Editing an antibody Fv against a four helix bundle protein

The target is a four helix bundle protein from a Planctomycetota bacterium.

Target sequence: MRFEELRVWQEARKLVRDVHVALKHLRNDAGLGDQMRRAAISVVSNIAEGNDRGTSREFRQFLIIARGSCGELRAQLYVASDLGYLDEGRFTELTTQASVLSKMLSAFIASLTKQ

Starting Fv, with heavy (HC) and light (LC) chains each numbered sequentially: VH: EVQLQQSGAELVKPGSSVKISCKTSGDDIIFYAINWVKQSHGKSLEWIGNIEAYNGETRYNQKFKGKATLTVDKSSSTAYIQLNSLTSEDSAVYYCARNDLLLPSVGDIYFDYWGQGTTLTVSS VL: DIVMTQSPASLSASVGDTVTITCRASEFISNYLTWYQQKQGGSPQLLVYAASNLADAVPSRFSGSGSGTQFSLKINRLQPEDFGTYYCQHGSSYPLAFGGGTKLEIK

This is the structural model for those sequences.
């Protein structure tokens, strides 16, 4: 299966876009925006790399890394909200997105473990 | 226990609008898409469209674009279909049904639970 | 759009018979084929998913098979509670689509 056909990859791709849009005008943030964009890209990249490694064992390992990056981003969203970089509506949307993606990754990891 | 509970039967006049609800319970709605299906004269089934609860994203069968509008209220776990400019051809039973967004492939869409159906009658 | 062609449109059989219902997709859909059962006065209910997997509590006398474009639902030792209408549905891509249905009547 090509990684473009995976729901987790498509949702990670949307998350990258939405994080980028939410942070587009951010200034003087002590590098937080760069860290958040990198965490989001890491989710997309690890899903794709794991899929293309060709074994379930390797795929599972990369999905675990992707889930970790998703958790990192979710933590950073709280920090960005605390510092006034995100309004409440945007914060709620992005944290919901990240939480659903983390759940999708966990379900996928579990499906590969039963092999 | 998973349940999709639809609002009751509707009898309406041509040209009006109607809004049918589908309240879900048993599972968190944010992990599902709610689909709407039309059944005419107790026979053919037509997929109208769906809405993903967590992000509000909708997809429509082109045949129903402009006729149907899908919405969801996550706080009440309720999805809605609004049907506009009703004619007698809209008389049917309307079902909601859900598909699981946690499944890995976007191409394996099936409905594990259905609502009981809502009969819509459009008559002059 | 993928068109699902289901046959026969109606079928009469006796209790104890074995029946087979078929479904053809106009395009390759892998195993993304689902069967529903709709009893009179009820809503459709999941019967078989991914071409061959029985849903929970579905009796083992039901079996699904096929892949690609050709699919079948087989019912062994037909029981009085099996009458109703059966639908196939593809889940391969949007828009989703159903077959025309097979009305199963028990003699």
């Amino acid at each position: 299966m090509r990684f473009e056909e995976l729901r987790v990859w498509q949702e990670a791709r949307k998350l990258v876009r939405d994080v980028h849009v939410a942070l587009k005008h951010l200034r003087n943030d002590a590098g937080l925006g760069d860290q958040m964009r990198r965490a989001a890209i890491s989710v997309v990249s690890n899903i794709a790399e794991g899929n293309d490694r060709g074994t379930s064992r390797e795929f599972r390992q990369f999905l675990i890394i992707a889930r970790g990056s998703c958790g990192e981003l979710r933590a950073q969203l709280y920090v960005a909200s605390d510092l006034g970089y995100l309004d409440e509506g945007r914060f709620t949307e992005l944290t919901t997105q990240a939480s659903v993606l983390s759940k999708m990754l966990s379900a996928f990891i579990a499906s590969l473990t039963k092999q | 226990e998973v349940q999709l509970q639809q609002s009751g039967a509707e009898l309406v006049k041509p040209g009006s609008s109607v809004k049918i609800s589908c309240k879900t319970s048993g599972d968190d709605i944010i992990f599902y898409a709610i689909n709407w299906v039309k059944q005419s004269h107790g026979k053919s089934l037509e997929w109208i469209g769906n809405i993903e609860a967590y992000n509000g994203e909708t997809r429509y069968n082109q045949k129903f674009k402009g006729k149907a509008t899908l919405t969801v209220d996550k706080s009440s776990s309720t999805a809605y279909i609004q049907l506009n400019s009703l004619t007698s051809e809209d008389s049917a039973v309307y079902y909601c049904a859900r598909n699981d967004l946690l499944l890995p492939s976007v191409g394996d869409i099936y409905f594990d639970y259905w609502g009981q159906g809502t009969t819509l009658t459009v008559s002059s | 759009d993928i068109v699902m062609t289901q046959s026969p449109a109606s079928l009469s059989a006796s209790v104890g018979d074995t029946v087979t219902i078929t479904c053809r997709a106009s395009e390759f859909i892998s195993n993304y084929l689902t069967w529903y059962q709709q009893k009179q006065g009820g809503s459709p209910q999941l019967l078989v998913y991914a071409a061959s997997n029985l849903a929970d509590a579905v009796p083992s006398r039901f079996s699904g098979s096929g892949s690609g474009t050709q699919f079948s639902l087989k019912i062994n030792r037909l029981q009085p509670e099996d009458f109703g209408t059966y639908y196939c549905q593809h889940g391969s891509s949007y828009p989703l689509a159903f077959g025309g249905g097979t009305k199963l009547e028990i003699k």

Nothing here is measured in a laboratory: every structure is predicted, and every outcome is judged from the computed interface.

The first variant, HC N99Y, comes out ahead of the starting design in the prediction. HC N99, in CDR-H3, has no steady contact with the target, whereas the tyrosine lies against target R7 and hydrogen bonds to it. An aromatic ring suits the flat, charged end of an arginine, and its greater reach probably matters too. This variant becomes the baseline.

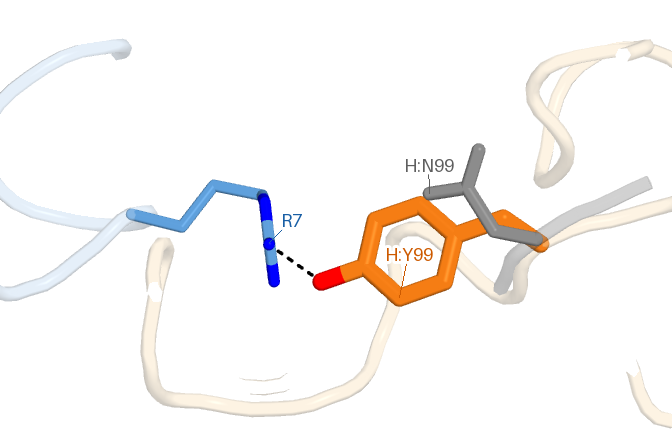
HC N99Y beside target R7, with the old side chain in gray, the new one in orange and the target in blue. Here and below, any dashes link polar atoms that lie close in one sampled model; the text goes by what most predictions agree on, which may be fewer bonds.

HC L101W + L103R comes out behind, and the baseline stands. HC W101 extends the leucine's contact with target R7 to E11 and M104, but HC R103 only grazes R7, where the leucine made a backbone hydrogen bond. HC Y54 and Y99 also lose their hydrogen bonds to the target. Added bulk, or a positive charge near R7, may displace the loop.

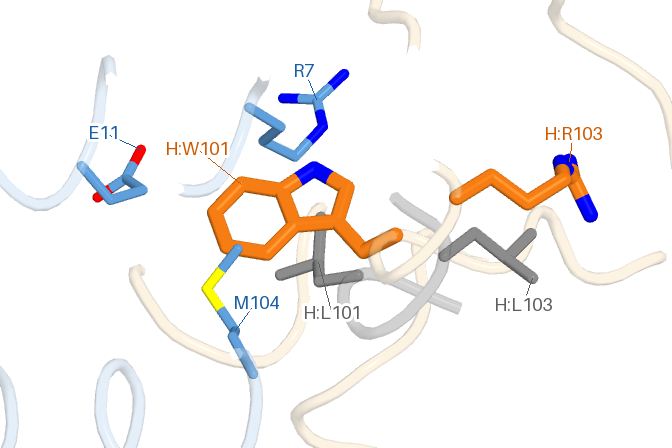
HC L101W + L103R with target R7, E11 and M104.

With HC Y54N + P104R, the design falls far behind in the prediction. In the baseline, HC Y54 of CDR-H2 hydrogen bonds to target E11 and rests on T96 and V100, while HC P104 pairs its backbone with target R7 and touches F108. The variant cannot be placed reliably, so the cost of putting polar groups on these largely nonpolar patches is only an inference. Neither edit is kept.

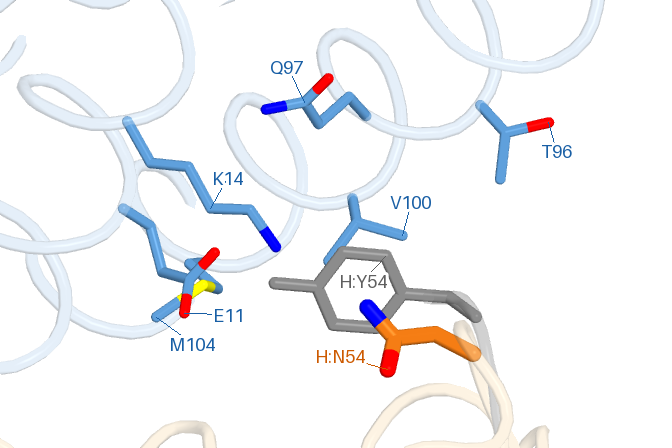
HC Y54N among target residues including E11, T96 and V100.

HC Y54F + V106I comes out ahead and becomes the baseline. Without the hydroxyl, HC F54 gives up the hydrogen bond to target E11 but lies against E11, T96, Q97 and V100. HC I106 keeps the valine's contacts with target E5, R7 and Q10 and adds a backbone hydrogen bond to E5. Either edit could be responsible, but the bond to E11 is evidently dispensable.

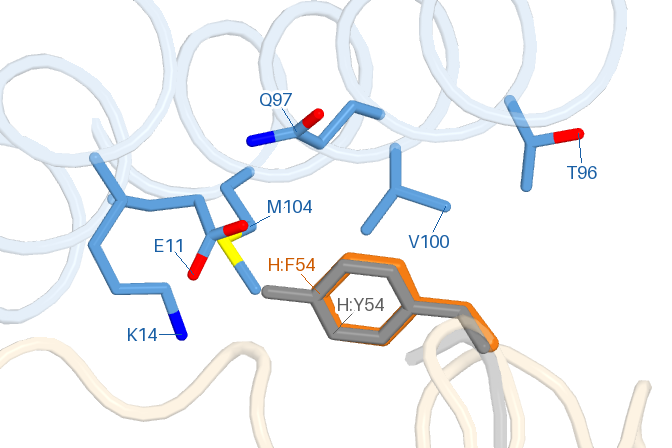
HC Y54F with the target surface around E11, T96, Q97 and V100.

The prediction puts HC F31M + A53V + S105H + LC Y32W ahead, and all four edits are carried forward. HC H105 retains the serine's contacts with target M1 and R7 and also reaches E5, where its ring packs and hydrogen bonds. HC M31, in CDR-H1, covers target V100 and K103 as the phenylalanine did. HC 53 and LC 32 have no steady target contact before or after. Elsewhere, HC L103 gains a backbone hydrogen bond to target R7, and HC R59 nears the like charge of target K14. The histidine is a plausible contributor, though this variant does not isolate it.

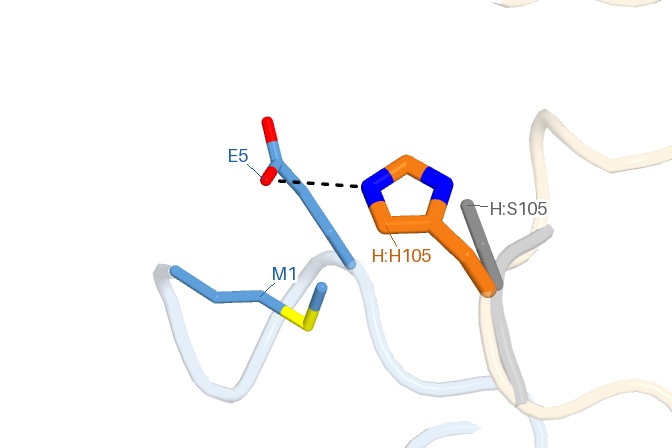
HC S105H next to target M1 and E5.

HC E52N + F54Y + L101T + I106Y comes out far behind and is dropped. Replacing HC E52 removes a negative charge near target E11, which might seem helpful, and HC L101 only brushes the target. HC F54 and I106, however, are closely packed, and a tyrosine may be too large for the place of I106 beside target E5 and R7. With no dependable pose, the cause stays open.

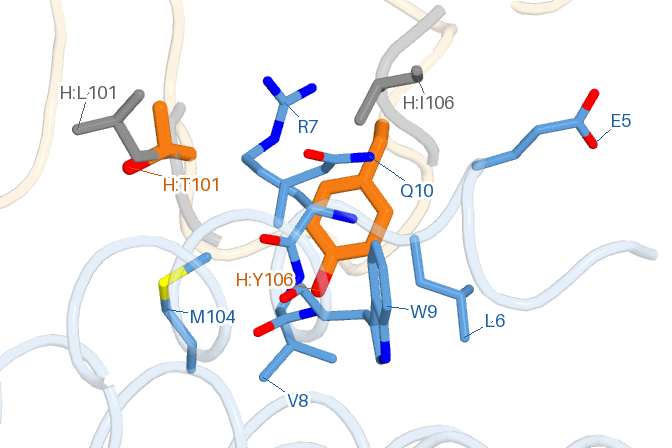
HC I106Y + L101T laid onto the baseline's pose, near target E5, R7, Q10 and M104.

The variant HC F54I + Y99L + L102S + P104A also lands far behind and is discarded. It removes the rings that meet target V100, R7 and F108, along with the leucine that lies on target K103, M104 and A107. Lost packing is a likely cause, but the modelled complex is too uncertain to show which loss matters.

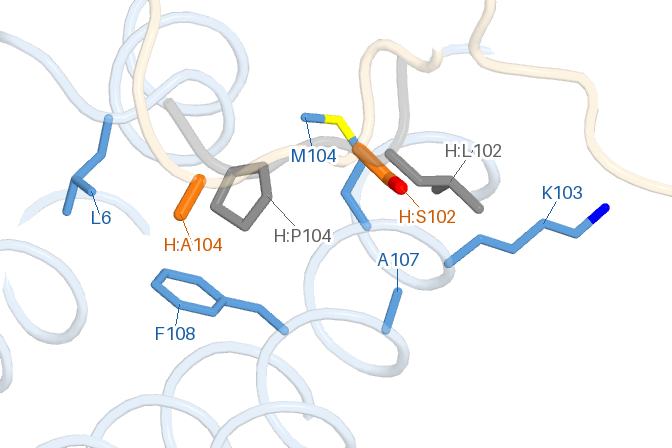
HC P104A + L102S with target L6, K103, M104, A107 and F108.

HC E52I + F54L trails far behind in the prediction, leaving the baseline unchanged. The charge near target E11 is again removed, and again no reliable pose emerges. Leucine may cover the patch around target V100 less well than a flat ring, or HC E52 may help to shape CDR-H2.

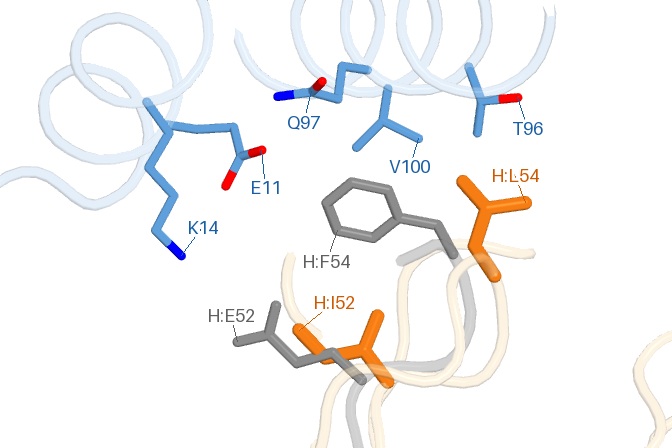
HC F54L + E52I laid onto the baseline's pose, near target E11, K14 and V100.

HC Y99S + L102Y comes out far behind and is set aside. Serine is probably too short to replace the tyrosine against target R7, and a broad ring may not fit where HC L102 meets target K103, M104 and A107. The variant has no trustworthy placement to confirm either idea.

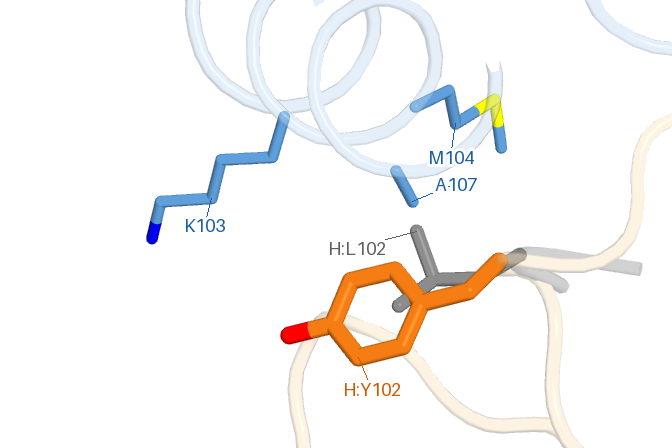
HC L102Y facing target K103, M104 and A107.

HC P104I + G107N moves ahead in the prediction and becomes the baseline. Like the proline, HC I104 touches target F108 and pairs its backbone with R7, while HC 107 still makes no steady contact. The visible gain is a backbone hydrogen bond from HC I106 to target R7. Since the edited residues gain no partners, a better-seated CDR-H3 is one possible explanation.

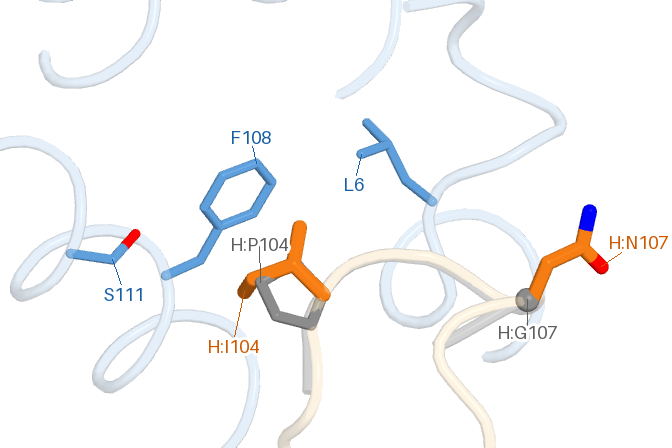
HC P104I + G107N with target L6, F108 and S111.

Restoring two starting residues with HC M31F + F54Y puts the design behind, so the baseline stays. HC F31 touches target V100 and K103 but misses M104, which the methionine now reaches. HC Y54 regains its hydrogen bond to target E11 but leaves T96, and HC L101 comes off target R7. The result suggests that broad packing is worth more here than that hydrogen bond.

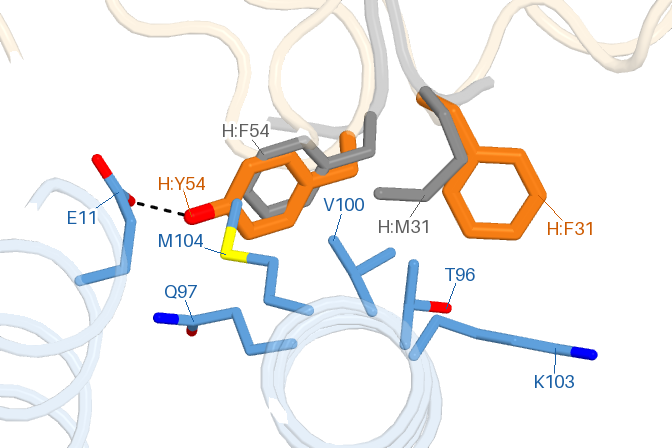
HC F54Y + M31F near target E11, T96, V100, K103 and M104.

HC L101N + L102Y comes out far behind and is not kept. Locally it looks attractive: HC N101 trades packing for a hydrogen bond to target R7, and HC Y102 reaches target A107 as well as M104. HC E52 also gains a salt bridge to target R7, and HC I30 meets target V100. Yet HC F54 loses contact with target E11, T96 and Q97. The CDR-H3 edits may shift the binder at the expense of CDR-H2.

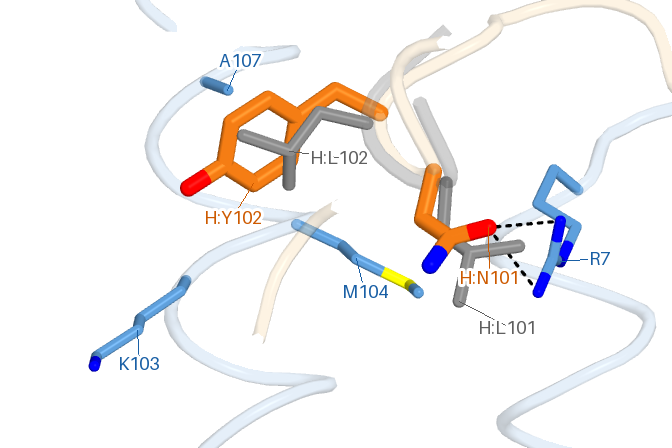
HC L102Y + L101N with target R7, K103, M104 and A107.

HC R59I + I106V comes out level with the baseline, which is retained. HC I59 removes the positive charge near target K14 and makes no steady contact. HC V106 keeps the backbone hydrogen bonds and packing with target E5 and R7, and also touches Q10. Unless the edits offset each other, the like charge costs little and either beta-branched residue serves at HC 106.

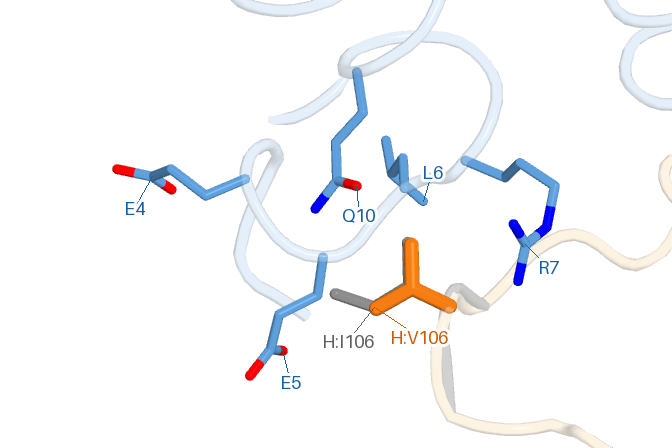
HC I106V alongside target E5, R7 and Q10.

The single edit HC Y99W is also about even in the prediction and is not adopted. Tryptophan still lies against target R7 but lacks the tyrosine's hydrogen bond. The earlier gain at HC 99 therefore probably owes more to the aromatic ring than to the hydroxyl.

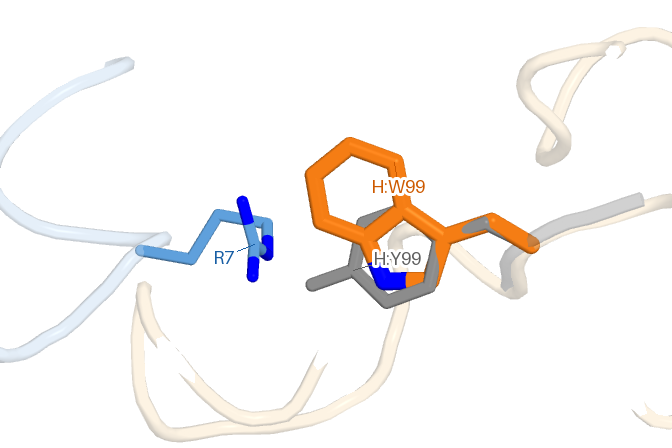
HC Y99W beside target R7.

HC N55D + I106L falls far behind and is dropped. HC N55 only skims target K14, so an aspartate might be expected to attract it, but no reliable pose results. Leucine branches farther from the backbone than isoleucine or valine and may support the pairing with target E5 and R7 less well. The contacts cannot settle which edit is at fault.

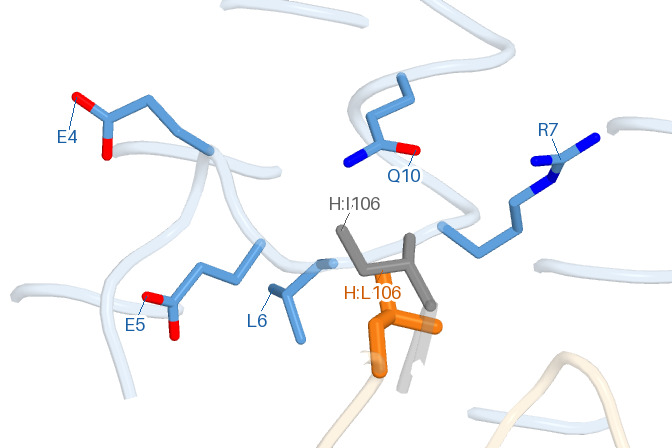
HC I106L alongside target E5, R7 and Q10.

On its own, HC H105G comes out far behind, so the histidine stays. Glycine loses the hydrogen bond to target E5 and scarcely reaches M1, E5 or R7, and HC I106 loses its backbone bond to R7. The missing side chain and a more flexible loop may both contribute.

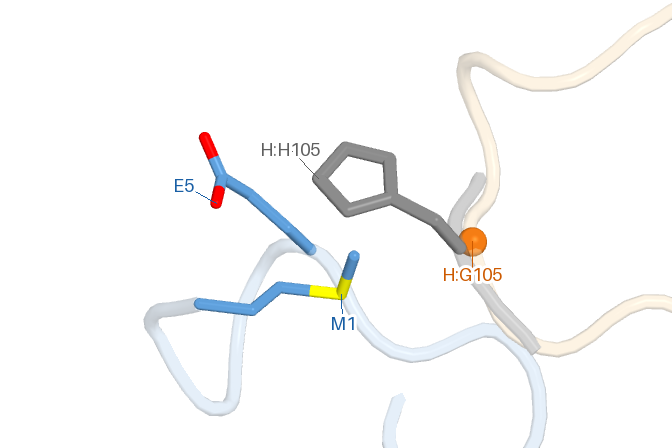
HC H105G next to target M1 and E5.

The best design carries HC F31M + A53V + Y54F + N99Y + P104I + S105H + V106I + G107N + LC Y32W. It comes out far ahead of the start, with a confidently predicted interface.

Final Fv: VH: EVQLQQSGAELVKPGSSVKISCKTSGDDIIMYAINWVKQSHGKSLEWIGNIEVFNGETRYNQKFKGKATLTVDKSSSTAYIQLNSLTSEDSAVYYCARYDLLLIHINDIYFDYWGQGTTLTVSS VL: DIVMTQSPASLSASVGDTVTITCRASEFISNWLTWYQQKQGGSPQLLVYAASNLADAVPSRFSGSGSGTQFSLKINRLQPEDFGTYYCQHGSSYPLAFGGGTKLEIK

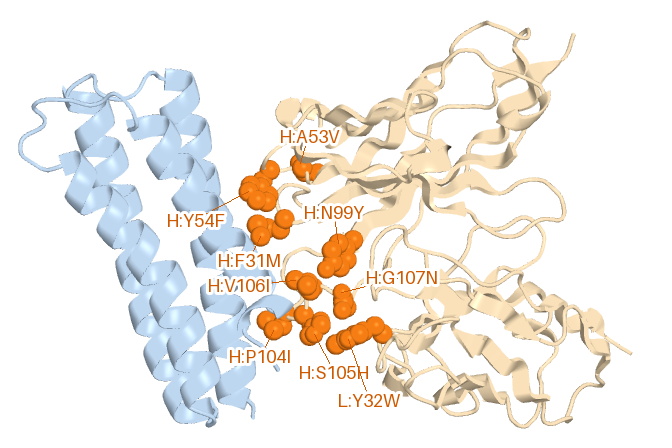
The whole final complex, with the target in pale blue, the binder in pale orange and side chains that differ from the start as orange spheres.

Against this target, the predictions favor a CDR-H3 that pairs its backbone with target E5 and R7. They favor tyrosine or tryptophan at HC 99 against target R7, a nonpolar residue such as isoleucine at HC 104 on target F108, histidine at HC 105 beside target M1 and E5, and isoleucine or valine at HC 106. Around target V100 and M104, they favor nonpolar packing from HC M31, F54 and L102. The best design also keeps HC L101 on target R7 and the salt bridge from HC E57 to target K14, though no variant tests the latter.

The clearest thing to avoid is glycine at HC 105. Combined edits argue, less directly, against losing the ring at HC 54 or 99, replacing the leucines at HC 101 to 103, and placing arginine at HC 104 or leucine or tyrosine at HC 106. No variant that replaces the like-charged HC E52 or R59 comes out ahead, and new hydrogen bonds bring no predicted benefit when packing is lost around HC 54.